Mutations in a minibinder designed against a YdhG-like domain

The target is a YdhG-like domain-containing protein.

Target sequence: MAHKTIKSYLASLSAERLEMVEAIRAVIAKNIGPQFEEGMQYGMPAWYLPHSEYEHGYHCDPKQPLPFASVASQKSHVGIYLFCIYCAPEEQERFVAEWKKTGCRLDMGKSCIRVKSFDQVPLPVIGRAIKRATAKKFVKAYEAVIPDAVKKKRAAKAKP

Starting binder sequence: GEESEELREFLEELIRDAKSGKGPYARQFMLFEPPILQVKRGEMSVEEFVKILARSQGIDEIPEEMLKALKELMEKFIEEI

Co-folded model of the target and the binder:
């Protein structure tokens, strides 16, 4: 089911999943820079840099604003998707080290962070990572990972 | 053409890197997970997702026969994950 609002999405969750999603949303919202907006993106609660702040949007899907972070209840876990650390190798290493220091299980694999219980979510680690990822730092990191072919086409279209 | 062949190679390498966790596209794969989840929920077609992947490489046009082949390749991968 495609939810159009965060409120509608949250109303669909079990009590346990709502508690987890709300706690993660709260720590992100508390620490995120003022340039980011919260909304629904790709069917889940997300934070993104709106086109007014980054005109190109998401290079894969330019009608979408640039994704920053998202959180969703999946079948067997809650997924936490931190684009802000995926684009920045040094930040990802720091995030993983800080999470492991808490003793909480880290199930990150090659993609999202997967958490199955509330007591295994070190909210302060998430909060610090979000706070470090200012809009300026995030855009710089993101621009560094997009292919040169994309940048060349953007530059060619911008010519007077 | 040459762009469509480059796209096929990219998709094959992306799949390989996603499975191994290593290689030039392993980190880039992480950026595509939300659209993949939307495909799995039936809210986005595999064709739309292939076009997202093409645009990620600066490719705006895909010949029809290549698009069909890439859809089949990606359908198999999405079913595996």
């Amino acid at each position: 089911m495609a939810h159009k609002t965060i409120k509608s999405y949250l109303a669909s969750l079990s009590a346990e999943r709502l508690e987890m999603v709300e706690a993660i949303r709260a720590v992100i919202a508390k620490n995120i820079g003022p340039q980011f907006e919260e909304g629904m993106q790709y069917g889940m609660p997300a934070w993104y840099l709106p086109h007014s702040e980054y005109e190109h949007g998401y290079h894969c899907d330019p009608k979408q604003p640039l994704p920053f972070a998202s959180v969703a209840s999946q079948k067997s876990h809650v997924g936490i998707y931190l684009f802000c650390i995926y684009c920045a190798p040094e930040e990802q290493e720091r995030f993983v080290a800080e999470w492991k220091k808490t003793g909480c299980r880290l199930d990150m694999g090659k993609s999202c962070i997967r958490v199955k219980s509330f007591d295994q979510v070190p909210l302060p680690v998430i909060g610090r990572a979000i706070k470090r990822a200012t809009a300026k730092k995030f855009v710089k990191a993101y621009e560094a990972v997009i292919p040169d072919a994309v940048k060349k086409k953007r530059a060619a279209k911008a010519k007077p | 053409g040459e762009e469509s062949e480059e796209l096929r190679e990219f998709l094959e390498e992306l799949i390989r890197d996603a499975k191994s966790g290593k290689g030039p596209y392993a980190r880039q794969f992480m950026l595509f997970e939300p659209p993949i989840l939307q495909v799995k929920r039936g809210e986005m077609s595999v064709e739309e997702f292939v076009k997202i992947l093409a645009r990620s490489q600066g490719i705006d046009e895909i010949p029809e026969e290549m698009l069909k082949a890439l859809k089949e390749l990606m359908e198999k991968f999405i079913e595996e994950i």

All structures and binding effects described here are computed rather than measured.

The first variant changes M to Q at position 30 and I to H at position 52. Binder M30 rests against target Y86, and I52 against target C60 and D61. The modelled interface is plausibly more stable, and this variant becomes the current lead. Both new residues keep those contacts, and H52 adds a hydrogen bond to D61, while binder R55 loses its salt bridge there. A polar ring may suit this acidic neighbor, but neither mutation is tested alone.

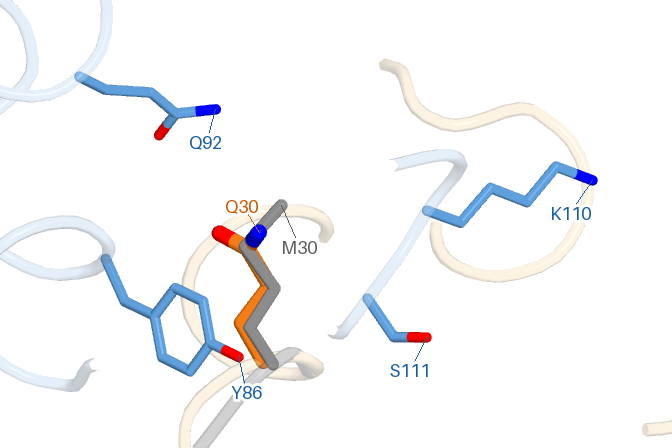
M to Q at position 30 near target Y86, Q92, K110 and S111, with the old side chain gray, the new one orange and target residues blue. The close-ups each come from a single predicted structure, whose polar contacts are dashed; a bond that most other predictions lack is treated as absent in the text.

The next variant changes L to I at position 31. The leucine packs against target F83 and Y86, and its backbone hydrogen-bonds to target Y58. The prediction is a large regression from the current lead, with no reliable binding pose. Isoleucine branches closer to the backbone and probably fits these aromatic rings poorly.

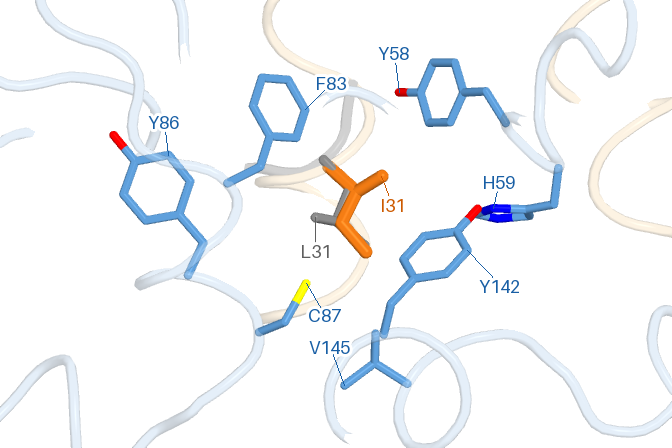
L to I at position 31, with target Y58, F83, Y86 and Y142.

Binder R27, which hydrogen-bonds to the backbone of target Y86 and lies against Y86 and P89, is the site of an R to I mutation. This is predicted to weaken the interaction greatly, and the binder cannot be placed with confidence. Isoleucine lacks both arginine's reach and its hydrogen-bond donors, a likely explanation.

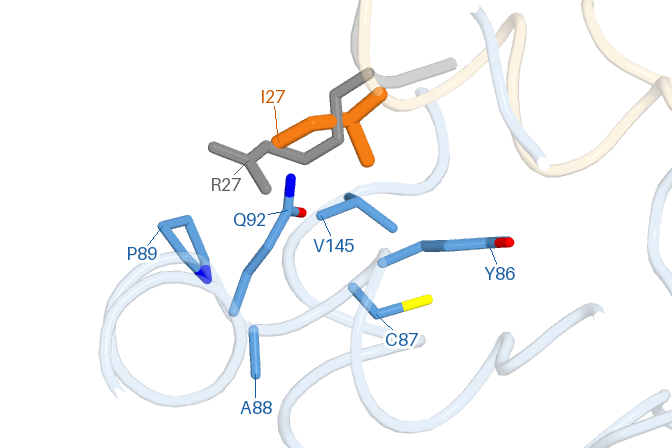
R to I at position 27, with target Y86, P89 and Q92.

Another variant pairs K to E at position 19 with L to I at position 31. The K19 backbone hydrogen-bonds to target K110, and L31 contacts target Y58, F83 and Y86. Computed binding shows a large decrease. Both backbone bonds survive, but I31 loses Y86, as does the hydrogen bond from binder R27. Since I31 is also damaging alone, it is the likelier cause.

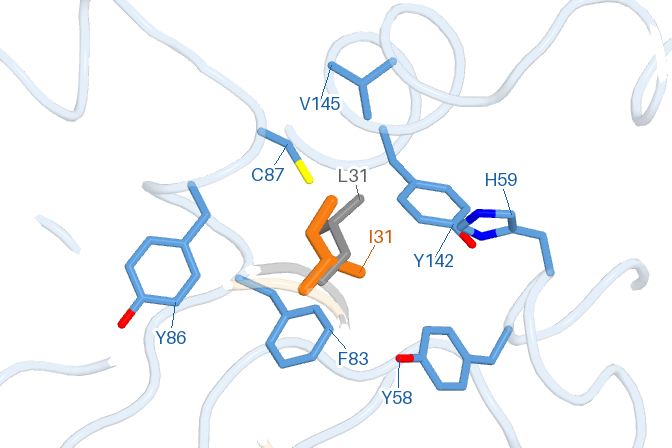
L to I at position 31, with target Y58, F83 and Y86.

The mutation I to E at position 59 replaces a binder loop residue that only grazes target K153. The modelled interface is plausibly less stable. E59 finds no lasting partner, and the salt bridge from binder E3 to K153 disappears. A nearby lysine evidently does not guarantee that an added acid will pair with it.

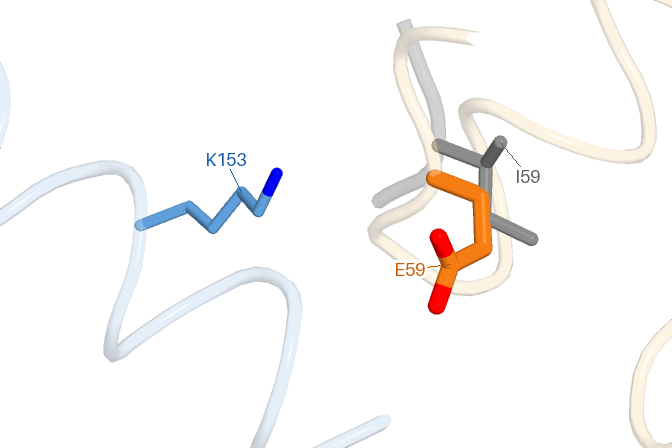
I to E at position 59, with target K153.

Two charge reversals follow, R to E at position 27 and E to K at position 33. R27 engages target Y86 and P89, while E33 lies against target Y81. The variant is predicted to fall far behind the current lead and has no dependable pose. Glutamate cannot donate arginine's hydrogen bond, which fits the earlier result at position 27, although K33 may also contribute.

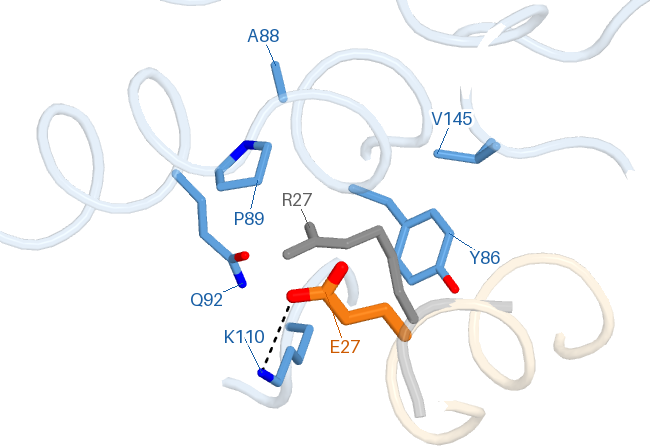
R to E at position 27, with target Y86, P89 and Q92.

The mutation L to I at position 37 alters a side chain that sits against target M44 and Y81. It is expected to leave the interaction about as it was, and the current lead stands. I37 keeps both contacts, though binder R41 loses a hydrogen bond to the backbone of target Y42. This hydrophobic patch seems less particular about shape than the site around binder L31.

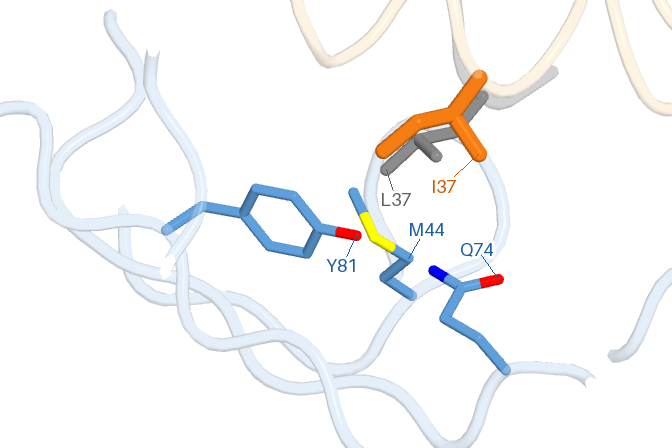
L to I at position 37, with target M44, Q74 and Y81.

In the binder's third helix, S to N at position 56 replaces a serine nestled against target H59 and C60. Predicted binding drops sharply, and no convincing pose emerges. The larger amide may not fit where the helix approaches this target loop.

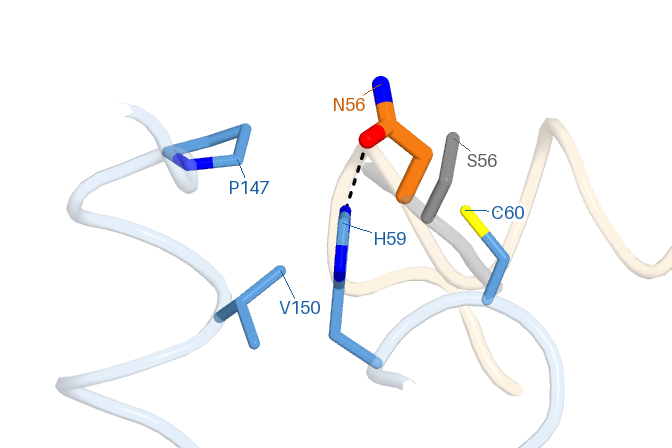
S to N at position 56, with target H59, C60, P147 and V150.

The next variant combines E to K at position 3 with E to N at position 43. E3 forms a salt bridge with target K153, and E43 touches target A2. The modelled interface is plausibly about as stable as before, so neither mutation is kept. Both new residues lack lasting contacts, binder L37 leaves target Y81, and binder R41 loses its bond to target Y42. These contacts appear dispensable.

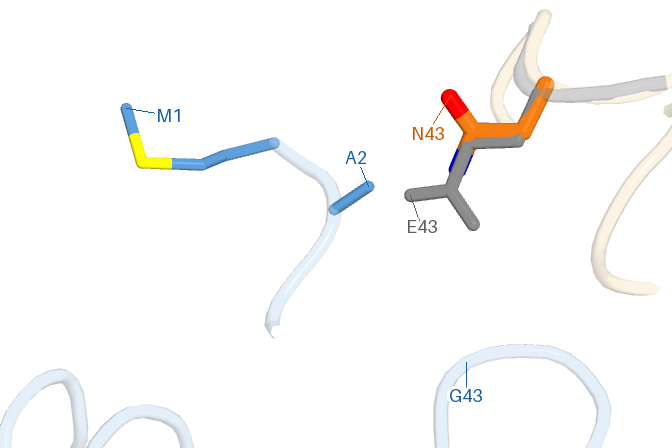
E to N at position 43, with target M1, A2 and G43.

The mutation H to Y at position 52 removes the histidine that packs against target C60 and D61 and hydrogen-bonds to D61. The computed result is a large step back from the current lead, without a trustworthy pose. A site that accommodates isoleucine and histidine may be too cramped for tyrosine.

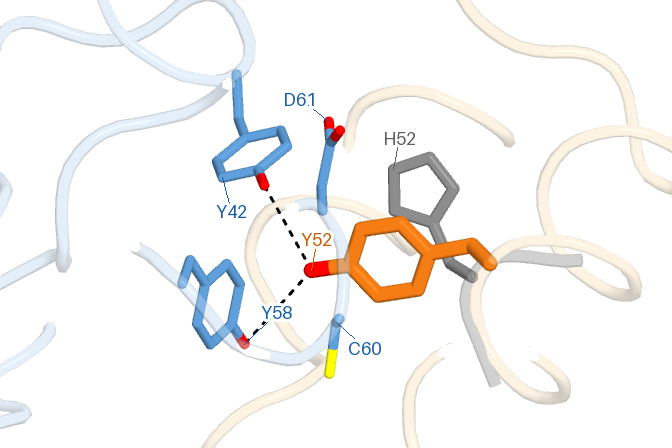
H to Y at position 52, with target Y42, Y58, C60 and D61.

Another variant changes E to N at position 33 and Q to H at position 38, residues that lie against target Y81 and Y42, respectively. The predicted interaction is essentially unaltered, and the current lead stays. Both contacts persist, N33 bonds to the backbone of target S111, and binder H52 bonds to Y42. These gains may be offset by losses elsewhere, including the packing of binder L31 on target Y86.

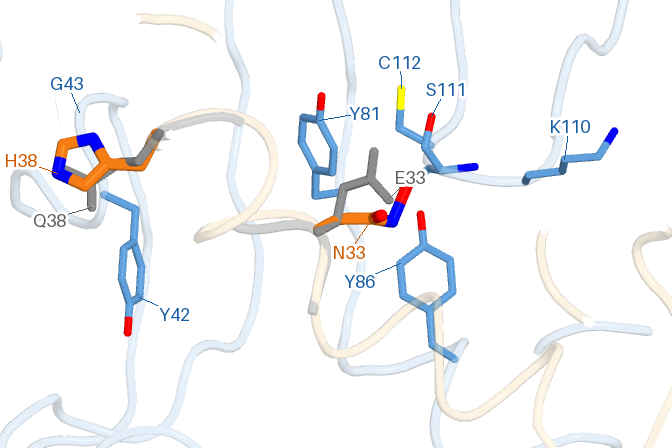
E to N at position 33 and Q to H at position 38, with target Y42, Y81 and S111.

The mutation P to L at position 35 replaces a second-helix proline resting on target Y42 and Y58. Computed binding increases, and this variant becomes the current lead. L35 keeps both tyrosines and also reaches target C60, suggesting that it fills hydrophobic space the proline leaves open. Binder L31 gains target Y142, and binder H52 trades its bond to target D61 for one to the C60 backbone. Binder E3 loses its salt bridge, again suggesting that it matters little.

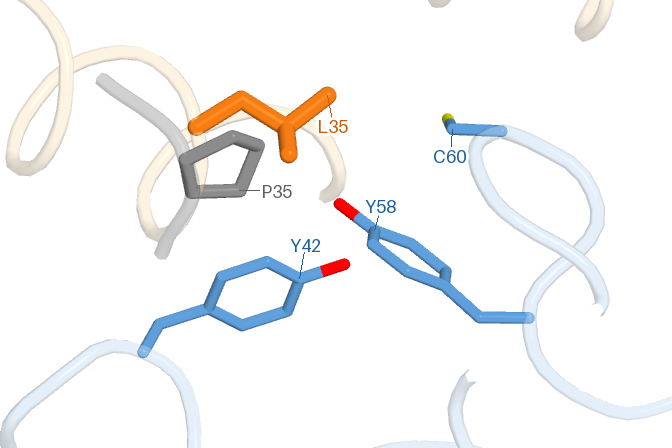
P to L at position 35, with target Y42, Y58 and C60.

The next variant joins R to S at position 41 with H to T at position 52. R41 brushes target Y42, M44, Q74 and their neighbors, while H52 contacts target C60 and D61 and bonds to the C60 backbone. The modelled interface is plausibly much less stable. S41 makes no lasting contact, T52 keeps only the C60 packing, and binder R55 loses target P62. Threonine may be too short for this loop, but the two effects cannot be separated.

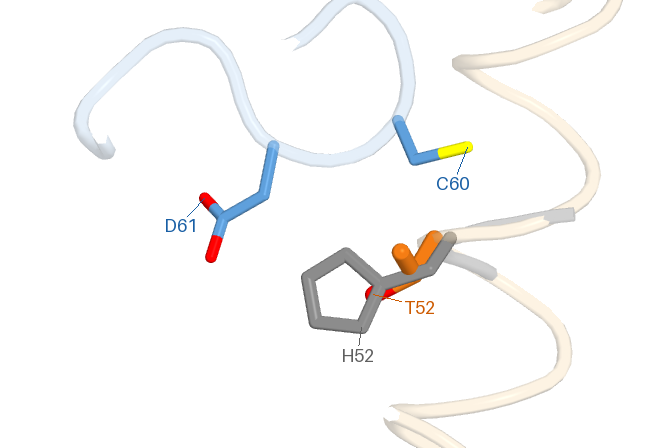
H to T at position 52, with target C60 and D61.

In the binder's first helix, F to Y at position 10 adds a hydroxyl to a residue with no consistent target contact. The prediction is a large improvement, making this variant the current lead. Y10 itself only skims target P147. However, binder Q28 now packs against target V145 and bonds to its backbone, and binder L31 gains target H59. The effect may be indirect, through better seating of the second helix, since the tyrosine's own contact cannot explain its size.

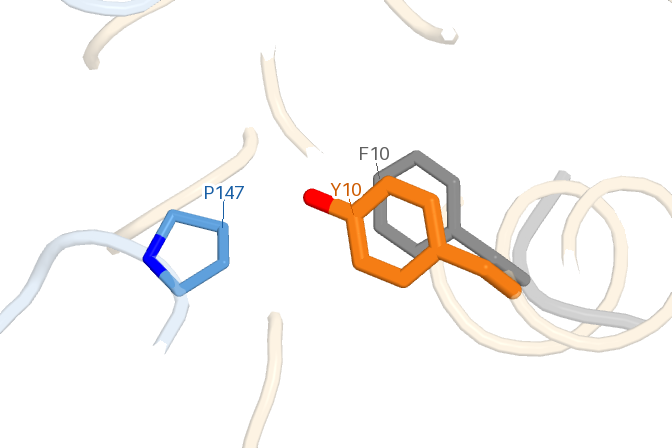
F to Y at position 10, with target P147.

A further variant changes L to V at position 37 and G to A at position 58. L37 touches target M44 and Y81, and the G58 backbone bonds to target K153. The pair is expected to make little difference to the interaction and is not carried forward. V37 keeps only Y81, A58 exchanges the hydrogen bond for packing on target A149 and K153, and binder Q38 loses its bond to target Y42. Small gains and losses may cancel.

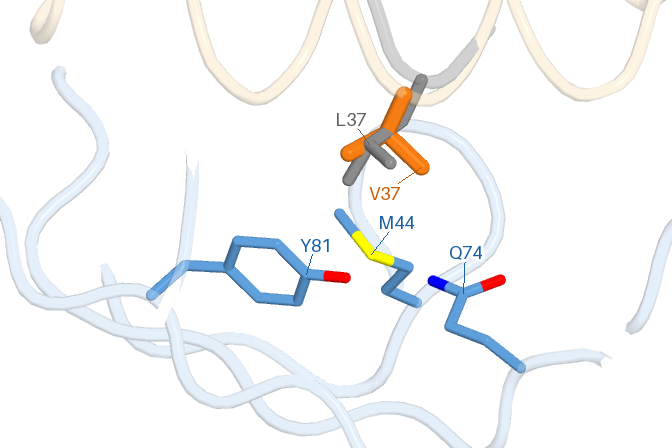
L to V at position 37, with target M44, Q74 and Y81.

The mutation S to G at position 56 removes the side chain that meets target C60. Predicted binding decreases steeply. G56 makes only glancing contacts, binder Q28 stops packing on target V145, and binder L37 leaves target Y81, though binder R27 gains packing on target Y86. Glycine may leave a gap and loosen the helix. Taken with the asparagine result, this suggests a narrow size requirement.

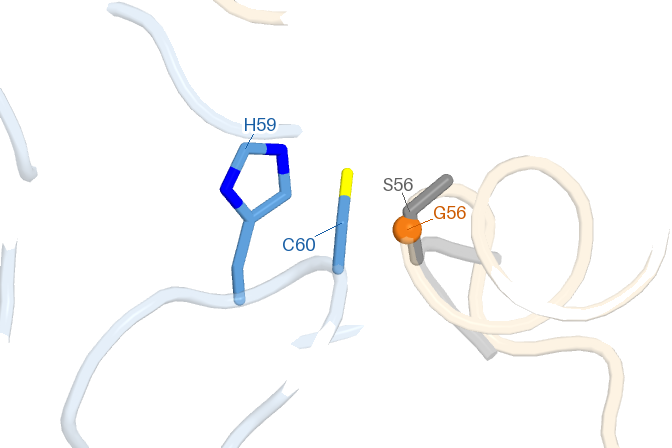
S to G at position 56, with target H59 and C60.

The mutation Q to A at position 57 shortens a side chain lying against target P147. The modelled interface is plausibly far less stable. A57 loses P147 and only brushes target A149 and V150, while binder Q28 and L31 lose packing on target V145, and L31 on target Y86. The glutamine probably braces this region and helps hold the neighboring contacts in place.

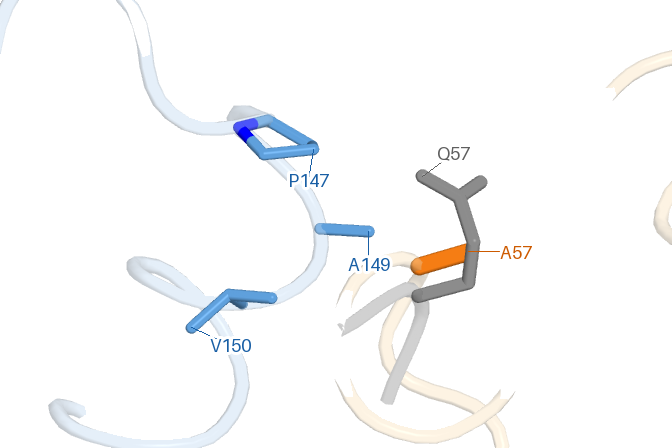
Q to A at position 57, with target P147, A149 and V150.

The mutation K to R at position 19 alters a residue in faint contact with target K110. The variant is predicted to be about level with the current lead, which is retained. R19 hydrogen-bonds to K110 through its backbone, an interaction that needs no particular side chain and apparently adds little.

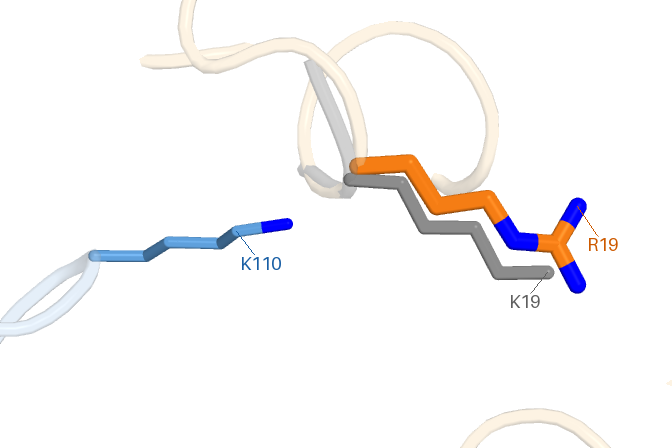
K to R at position 19, with target K110.

The best design overall carries F to Y at position 10, M to Q at position 30, P to L at position 35 and I to H at position 52. It is predicted to bind far better than the starting design, with a confidently modelled interface.

Final binder sequence: GEESEELREYLEELIRDAKSGKGPYARQFQLFEPLILQVKRGEMSVEEFVKHLARSQGIDEIPEEMLKALKELMEKFIEEI

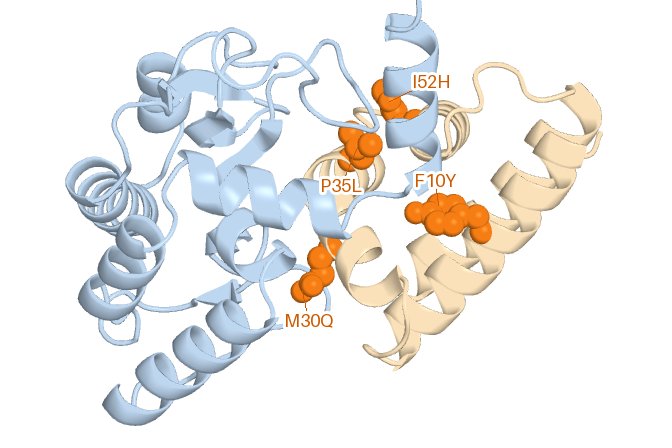
The final complex, with the target pale blue, the binder pale orange and side chains that differ from the start as orange spheres.

The predictions favor a binder whose second helix presents well-fitted hydrophobic side chains to the target's aromatic residues. Leucine is preferred at position 31, among target F83, Y86 and Y142, and at position 35, against target Y42, Y58 and C60. Position 27 favors arginine, which can both bond to the target Y86 backbone and lie against P89. On the third helix, the models favor histidine at 52 and serine at 56 against the target's C60 loop, and glutamine at 57 against target P147. Tyrosine is preferred at position 10, apparently for supporting nearby contacts.

The same predictions argue against isoleucine at 31, losing the arginine at 27, a bulky tyrosine at 52, enlarging or removing the side chain at 56, shortening 57 and placing glutamate at 59. Position 37 accepts other aliphatic residues, and the polar substitutions at 3, 33, 38 and 43, tried in pairs, are tolerated. On this target, close packing and hydrogen bonds to the backbone appear to matter more than peripheral salt bridges.